# Fitting a minibinder to HolC, one side chain at a time

How does a small protein grip a surface that is both greasy and negatively charged? This site on HolC, the DNA polymerase III chi subunit from Kangiellaceae, mixes aromatic rings and prolines with acidic side chains and exposed backbone. Covering nonpolar groups usually pays, while taking water from polar ones carries a cost.

Target sequence: MTQVGFHLLESQSGEEAFLRLIGKCVQSLYKQGRKVYIHAKDEAQAHAVDEWLWTQELDEFVPHNLVGEGPNKPPPVQIGYANSEQKPPENQHDCLINLSGEVQPFFSYFLKCFEIVPNEEKEKEQARERYKFYRGRGYPLDHKKY

Starting binder, the first lead: MNREDDLEDARKYASFNAKNIVEAGEDLDEFIQQFKGMSLIHLLMRGFGLTEDEAFALFAKILREEYEKHKIIYALEHN

The two are predicted to dock like this:
Amino acid sequence: MTQVGFHLLESQSGEEAFLRLIGKCVQSLYKQGRKVYIHAKDEAQAHAVDEWLWTQELDEFVPHNLVGEGPNKPPPVQIGYANSEQKPPENQHDCLINLSGEVQPFFSYFLKCFEIVPNEEKEKEQARERYKFYRGRGYPLDHKKY
Amino acid sequence: MNREDDLEDARKYASFNAKNIVEAGEDLDEFIQQFKGMSLIHLLMRGFGLTEDEAFALFAKILREEYEKHKIIYALEHN
Repeated sequence: MTQVGFHLLESQSGEEAFLRLIGKCVQSLYKQGRKVYIHAKDEAQAHAVDEWLWTQELDEFVPHNLVGEGPNKPPPVQIGYANSEQKPPENQHDCLINLSGEVQPFFSYFLKCFEIVPNEEKEKEQARERYKFYRGRGYPLDHKKY
Repeated sequence: MNREDDLEDARKYASFNAKNIVEAGEDLDEFIQQFKGMSLIHLLMRGFGLTEDEAFALFAKILREEYEKHKIIYALEHN
């Protein structure tokens, strides 16, 4: 069964803090040898994450691209978004990072699902509904506050 | 964002892909075409004031350099 982890940003607010948490999660998974698919809420968010990963000085460079770009053999990290014409790479990656605010129907194809929640009240309310969904269906759940 | 950081990241990405090309025995010239239009190319355009063709040529040059390095490494590991 997919392991579901909620990562709650609580000490800081704003887009930069949110992107930094995403980057830390991605780098941690990459260092573990995991392949990661990041599902953004929309195209603008997907591009923001993509550019953040290109321009940040992380401990180790993380090869990545947007779904639909680059070589047919995917890098270990790919970024897609909701309502894209491109299909999610469900069979090519181990971990889902869900930024969309909604439970994704394909989450169960992944070994792990990371629900990253920005420090905004509306986003926290949506996260509580996702938590109830996973719990009600018996998925392993944990959470961490940042 | 400084130009040296952009080139270093482009080279690391190129190195990752070059290793894959060598290990799979793929055609470098065909493989290079798959990078056209990537966000990395647009980052190089903005960072260096280049046209799309110039930015692509810059990345392609870096990729060929990394490809040659990985060919040598591969040969040493499989002798």

All structures and binding outcomes here are computed, not measured. Mutations always refer to the binder.

## Round 1: F35L

Problem: What does F35L do in helix 2?

Solution: Predicted affinity decreases. F35 rests against target P71, and with leucine the binder cannot be placed reliably. A flat aromatic face probably suits the proline ring better than a branched chain.

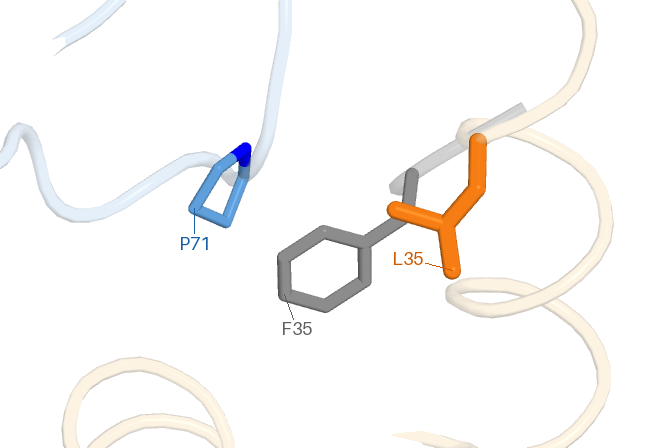
F35L beside target P71, with the old side chain gray, the new one orange and the target blue. Only one of the repeated predictions is pictured each time, with dashes for its possible hydrogen bonds; the text follows the consensus of the predictions, so the two can differ.

## Round 2: L43I

Problem: How does L43I fare in helix 3?

Solution: Predicted affinity holds steady, so leucine stays. Both isomers touch target W54, apparently offering comparable nonpolar surface despite their different branching.

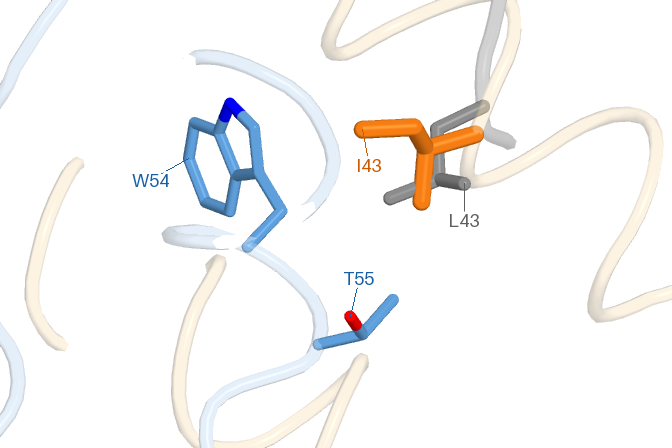
L43I with target W54 and T55.

## Round 3: F35N

Problem: What follows when F35N puts an amide in helix 2?

Solution: Predicted affinity decreases. The ring that met target P71 is gone, and the binding geometry becomes uncertain. With polar and aliphatic replacements both behind, aromatic shape seems to matter.

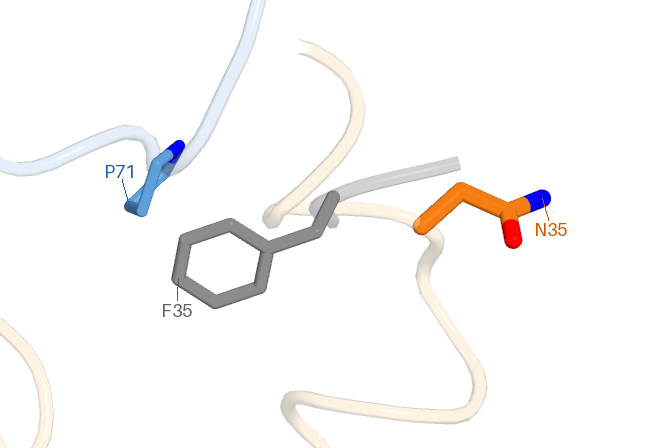
F35N overlaid on the earlier design's pose, near target P71.

## Round 4: A24G

Problem: Does removing a methyl from helix 1 with A24G matter?

Solution: Predicted affinity is essentially unchanged. Neither residue keeps a contact with HolC, and alanine stays.

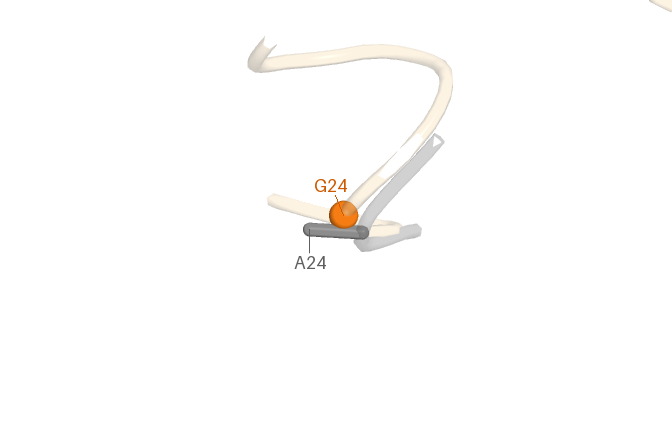
A24G, with no target residue near enough to draw.

## Round 5: D6L

Problem: What happens when D6L makes an acidic position in helix 1 nonpolar?

Solution: Predicted affinity increases greatly, and this variant becomes the current lead. Neither residue touches HolC consistently, but binder D9 now reaches target W54 and binder L43 meets target E51, while binder N20 leaves target K73. The benefit may be indirect, through shifted packing or less negative charge near an acidic surface.

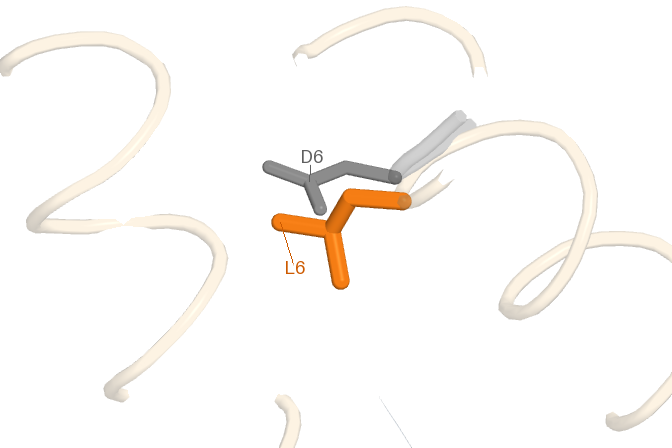
D6L, with no target residue within drawing range.

## Round 6: L40E

Problem: How does the current lead respond to L40E in helix 3?

Solution: Predicted affinity decreases sharply. L40 lies against target W54, while glutamate yields no dependable binding arrangement. It probably sacrifices hydrophobic contact and brings negative charge toward target D50.

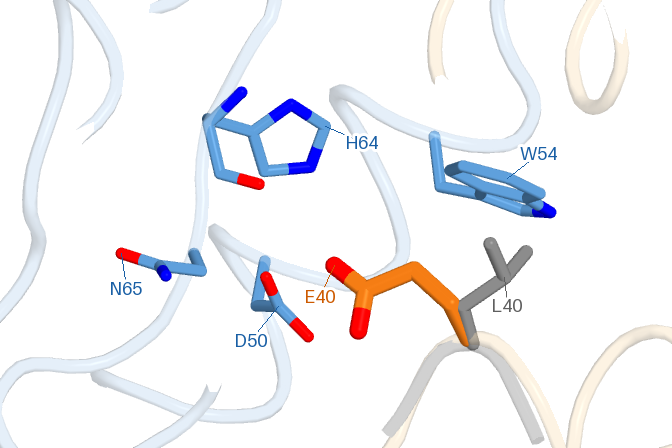
L40E with target D50, W54, H64 and N65.

## Round 7: H42K

Problem: What does a positive charge from H42K do in helix 3?

Solution: Predicted affinity stays level, and H42 remains. Neither side chain engages HolC steadily. Binder N20 regains target K73, to no evident benefit.

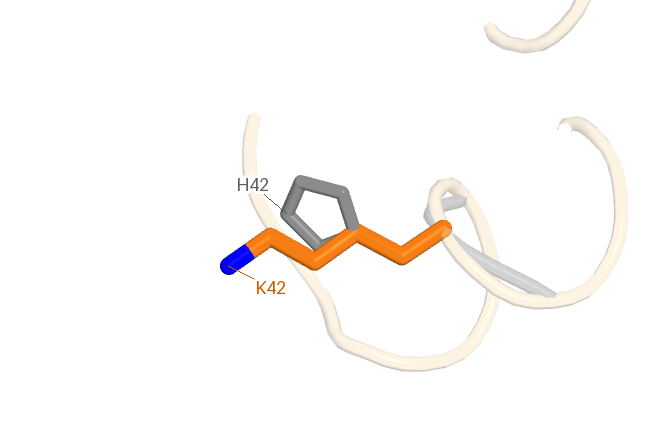
H42K, with no target residue close enough to show.

## Round 8: A24G

Problem: How does A24G behave with D6L in the same helix?

Solution: Again, predicted affinity scarcely moves, and alanine stays. Position 24 still lacks a lasting partner, although binder N20 touches target K73.

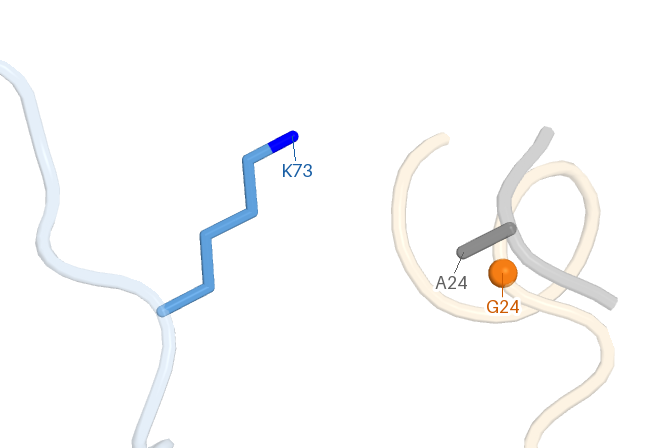
A24G with target K73.

## Round 9: Q34T

Problem: What comes of Q34T, a polar swap in helix 2?

Solution: A large decrease in predicted affinity. Q34 leans on target P71 and hydrogen-bonds to the backbone of target N72, while its own backbone bonds to that of target G70. Threonine leaves the complex poorly defined, perhaps because it is too short for that reach and less comfortable in a helix.

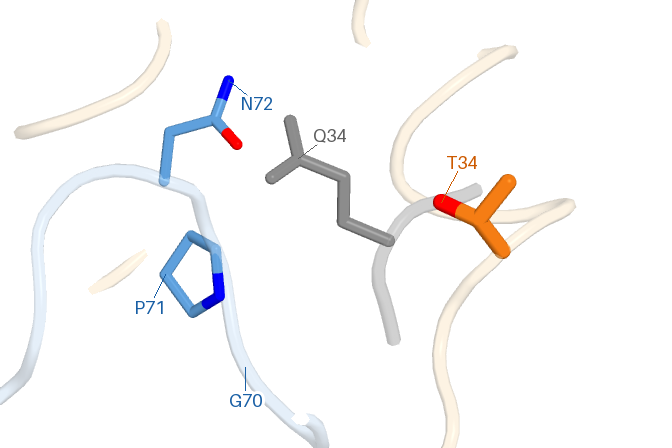
Q34T with target G70, P71 and N72.

## Round 10: Y13T

Problem: How does the smaller side chain of Y13T affect helix 1's fit?

Solution: Predicted affinity decreases steeply. Y13 spans target W54, F61 and P63, and the mutant has no trustworthy placement. Threonine is probably too small to bridge those rings.

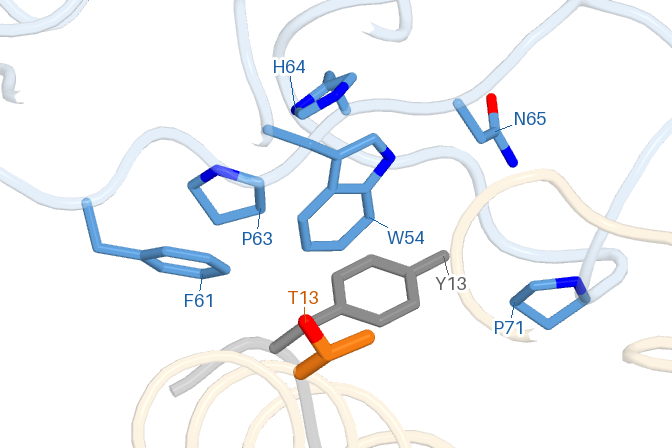
Y13T facing target W54, F61 and P63.

## Round 11: Y13H

Problem: What about Y13H, which puts a different ring there?

Solution: Here too, predicted affinity decreases greatly. Tyrosine's contacts with target W54, F61 and P63 give way to an uncertain binding mode. Histidine is smaller and more polar, suggesting that aromaticity alone is insufficient.

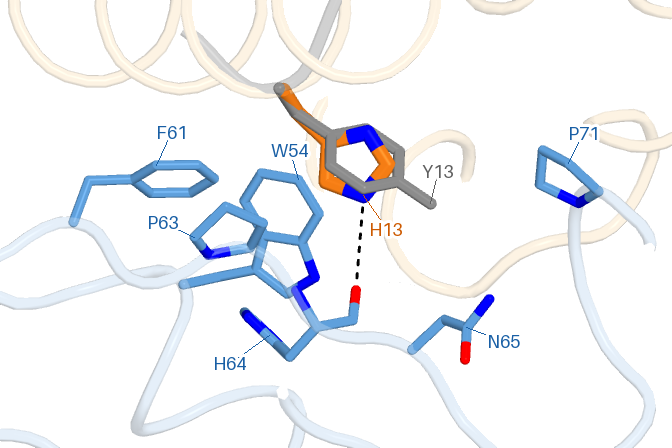
Y13H facing target W54, F61 and P63.

## Round 12: E26Y

Problem: Does E26Y, in a binder loop, make a difference?

Solution: Predicted affinity is about the same, so E26 stays. Neither residue holds on to HolC, leaving the ring without an obvious job. Elsewhere, binder N20 meets target K73 again.

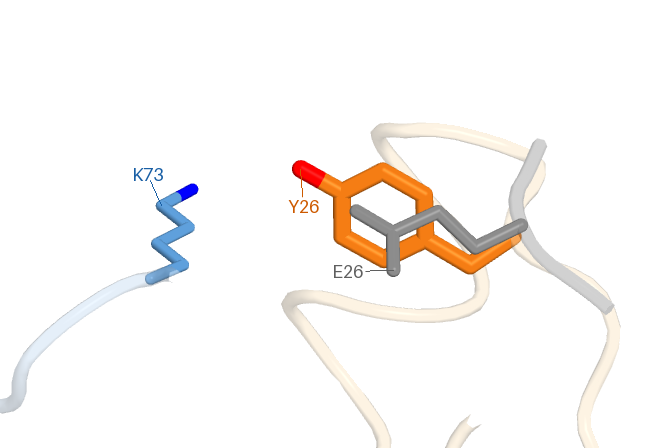
E26Y with target K73.

## Round 13: M38H

Problem: What does M38H do in the loop before helix 3?

Solution: Predicted affinity decreases. Methionine lies along target E69 and G70. Histidine still touches E69 and hydrogen-bonds to it and to the G70 backbone, while binder L43 gains target T55. These added contacts do not explain the loss, though the new bonds may not repay the cost of shedding water.

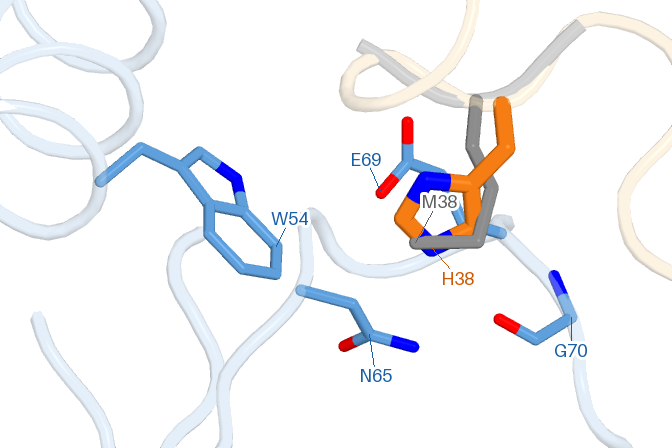
M38H with target W54, N65, E69 and G70.

## Round 14: K12I

Problem: What follows from removing a helix 1 charge with K12I?

Solution: Predicted affinity shows no real change, and lysine stays. Both residues contact target F61, suggesting that lysine's hydrocarbon stretch is enough. A new hydrogen bond between binder N20 and target K73 brings no clear advantage.

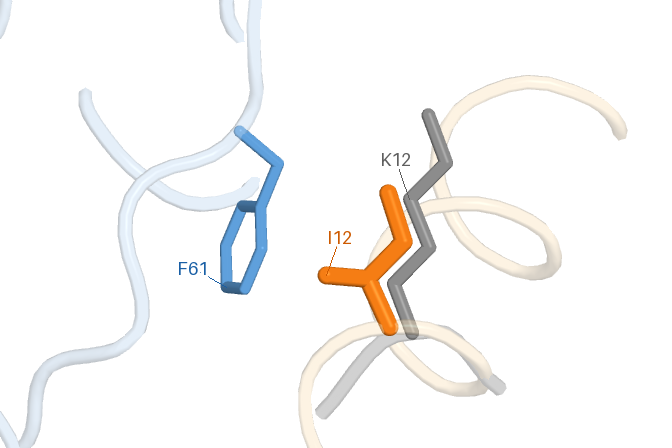
K12I beside target F61.

## Round 15: D9N

Problem: How does D9N, from acid to amide in helix 1, turn out?

Solution: Predicted affinity increases substantially, and D9N joins D6L in the current lead. Aspartate sits against target W54 and F61. Asparagine keeps the F61 contact and hydrogen-bonds to the backbone of target W54 and Q56, while binder L6 now reaches W54. The likely reason is that an amide can donate hydrogen bonds to backbone carbonyls, which a carboxylate cannot.

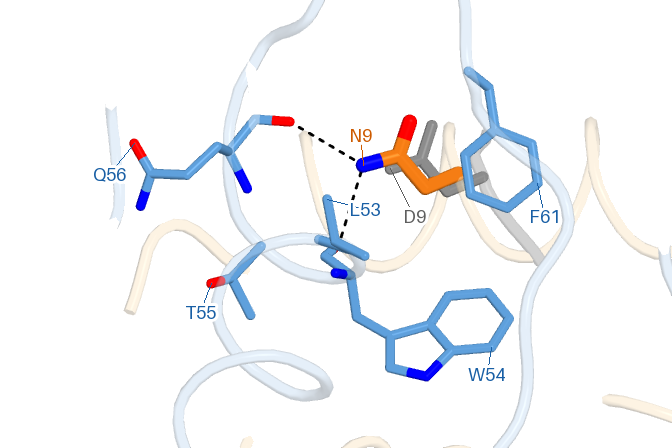
D9N with target L53, W54, T55, Q56 and F61.

## Round 16: L40D

Problem: What does L40D, a short acid in helix 3, do to the current lead?

Solution: Predicted affinity decreases heavily. Like leucine, aspartate touches target W54, and it even adds a hydrogen bond, but it sits close to negatively charged target D50. Binder L6 loses target W54, and binder N9 and S39 lose their bonds to target Q56 and D50, respectively. Repulsion plausibly unsettles the interface, despite a new bond from binder N20 to target K73.

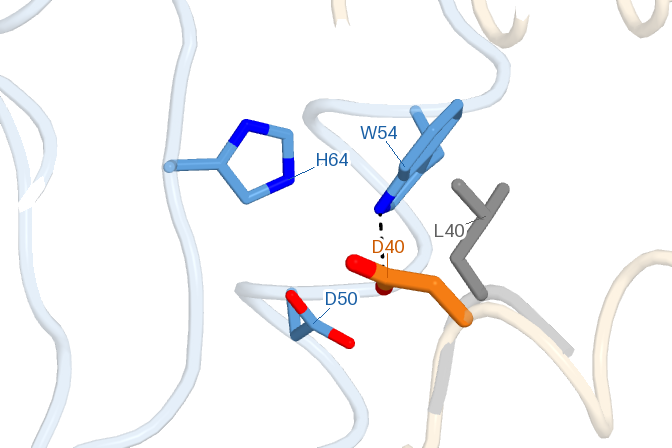
L40D with target D50, W54 and H64.

## Round 17: D5A

Problem: What is the effect of D5A, early in helix 1?

Solution: Predicted affinity increases, and the current lead takes on D5A. Aspartate presses its negative charge close to target E57. Alanine touches both Q56 and E57 of the target, presumably keeping the fit without the repulsion.

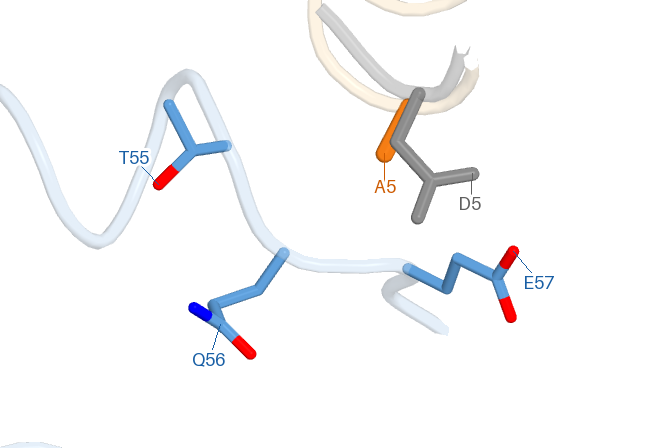
D5A with target T55, Q56 and E57.

## Round 18: Y13F

Problem: What happens when Y13F removes a hydroxyl from helix 1?

Solution: Predicted affinity holds, and tyrosine stays. Phenylalanine covers the same target residues, W54, F61 and P63. Set beside threonine and histidine, this points to the six-membered ring as the important part.

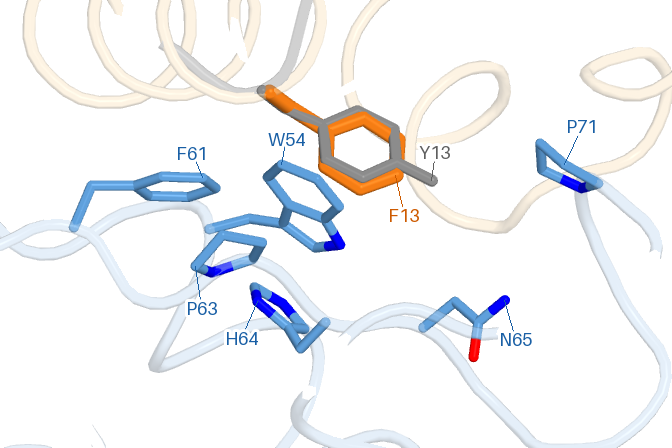
Y13F facing target W54, F61 and P63.

## Round 19: G37I

Problem: How does the loop before helix 3 respond to G37I?

Solution: Predicted affinity is little changed, so glycine remains. G37 only grazes target E69, whereas I37 forms a backbone-to-backbone hydrogen bond with target G70. Binder Y13 and Q34 gain contacts with target N65 and N72, respectively, but binder F31 loses target P71, and binder M38 and S39 lose contacts with target E69. The gains and losses appear to cancel.

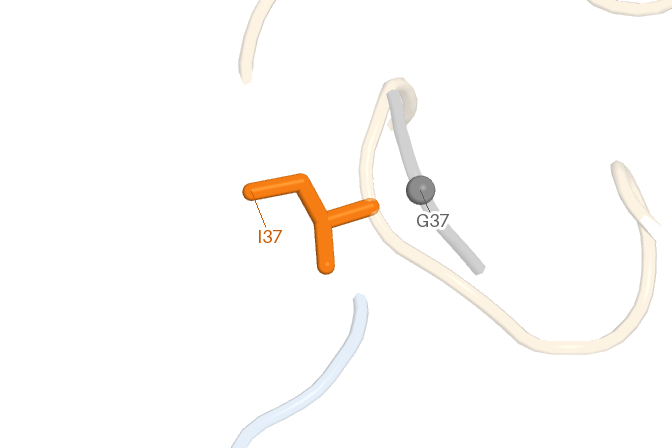
G37I, with no target residue near enough to display.

## The overall lead: D5A+D6L+D9N

The best-ranked variant is D5A+D6L+D9N, with predicted affinity far above that of the start.

Final sequence: MNREALLENARKYASFNAKNIVEAGEDLDEFIQQFKGMSLIHLLMRGFGLTEDEAFALFAKILREEYEKHKIIYALEHN

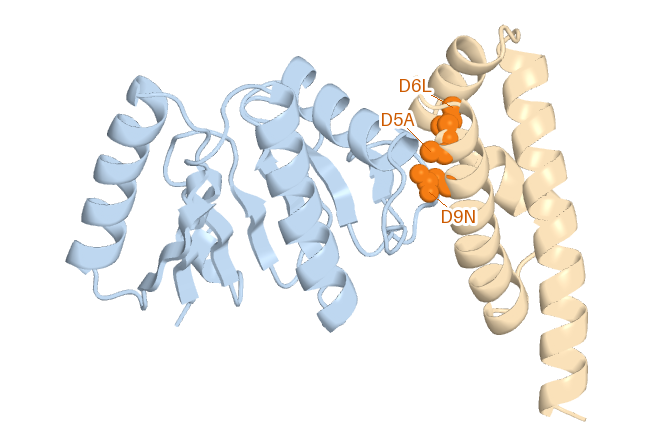
The final complex, with HolC pale blue, the binder pale orange and the D5A+D6L+D9N side chains as orange spheres.

## What HolC wants from a binder

The predictions favor a nonpolar center over target W54, F61 and P63, with tyrosine or phenylalanine at binder position 13, leucine at 40, and leucine or isoleucine at 43. Along the target loop from E69 to N72, they prefer the binder's long amide Q34, aromatic F35 and flexible M38.

Early in helix 1, they favor neutral residues over acids: a small alanine at 5, a hydrophobic leucine at 6 and a hydrogen-bond-donating asparagine at 9. In the final model, binder S39 also hydrogen-bonds to target D50 and E69, and binder R46 forms a salt bridge with target E51, though neither position is varied here.

The predictions disfavor acids at binder positions 5, 6, 9 and 40, smaller polar residues at 13, threonine at 34 and loss of the ring at 35. Extra hydrogen bonds alone do not secure higher predicted affinity. The favored binder covers HolC's rings, offers donors to its backbone and keeps negative charge away from its acids.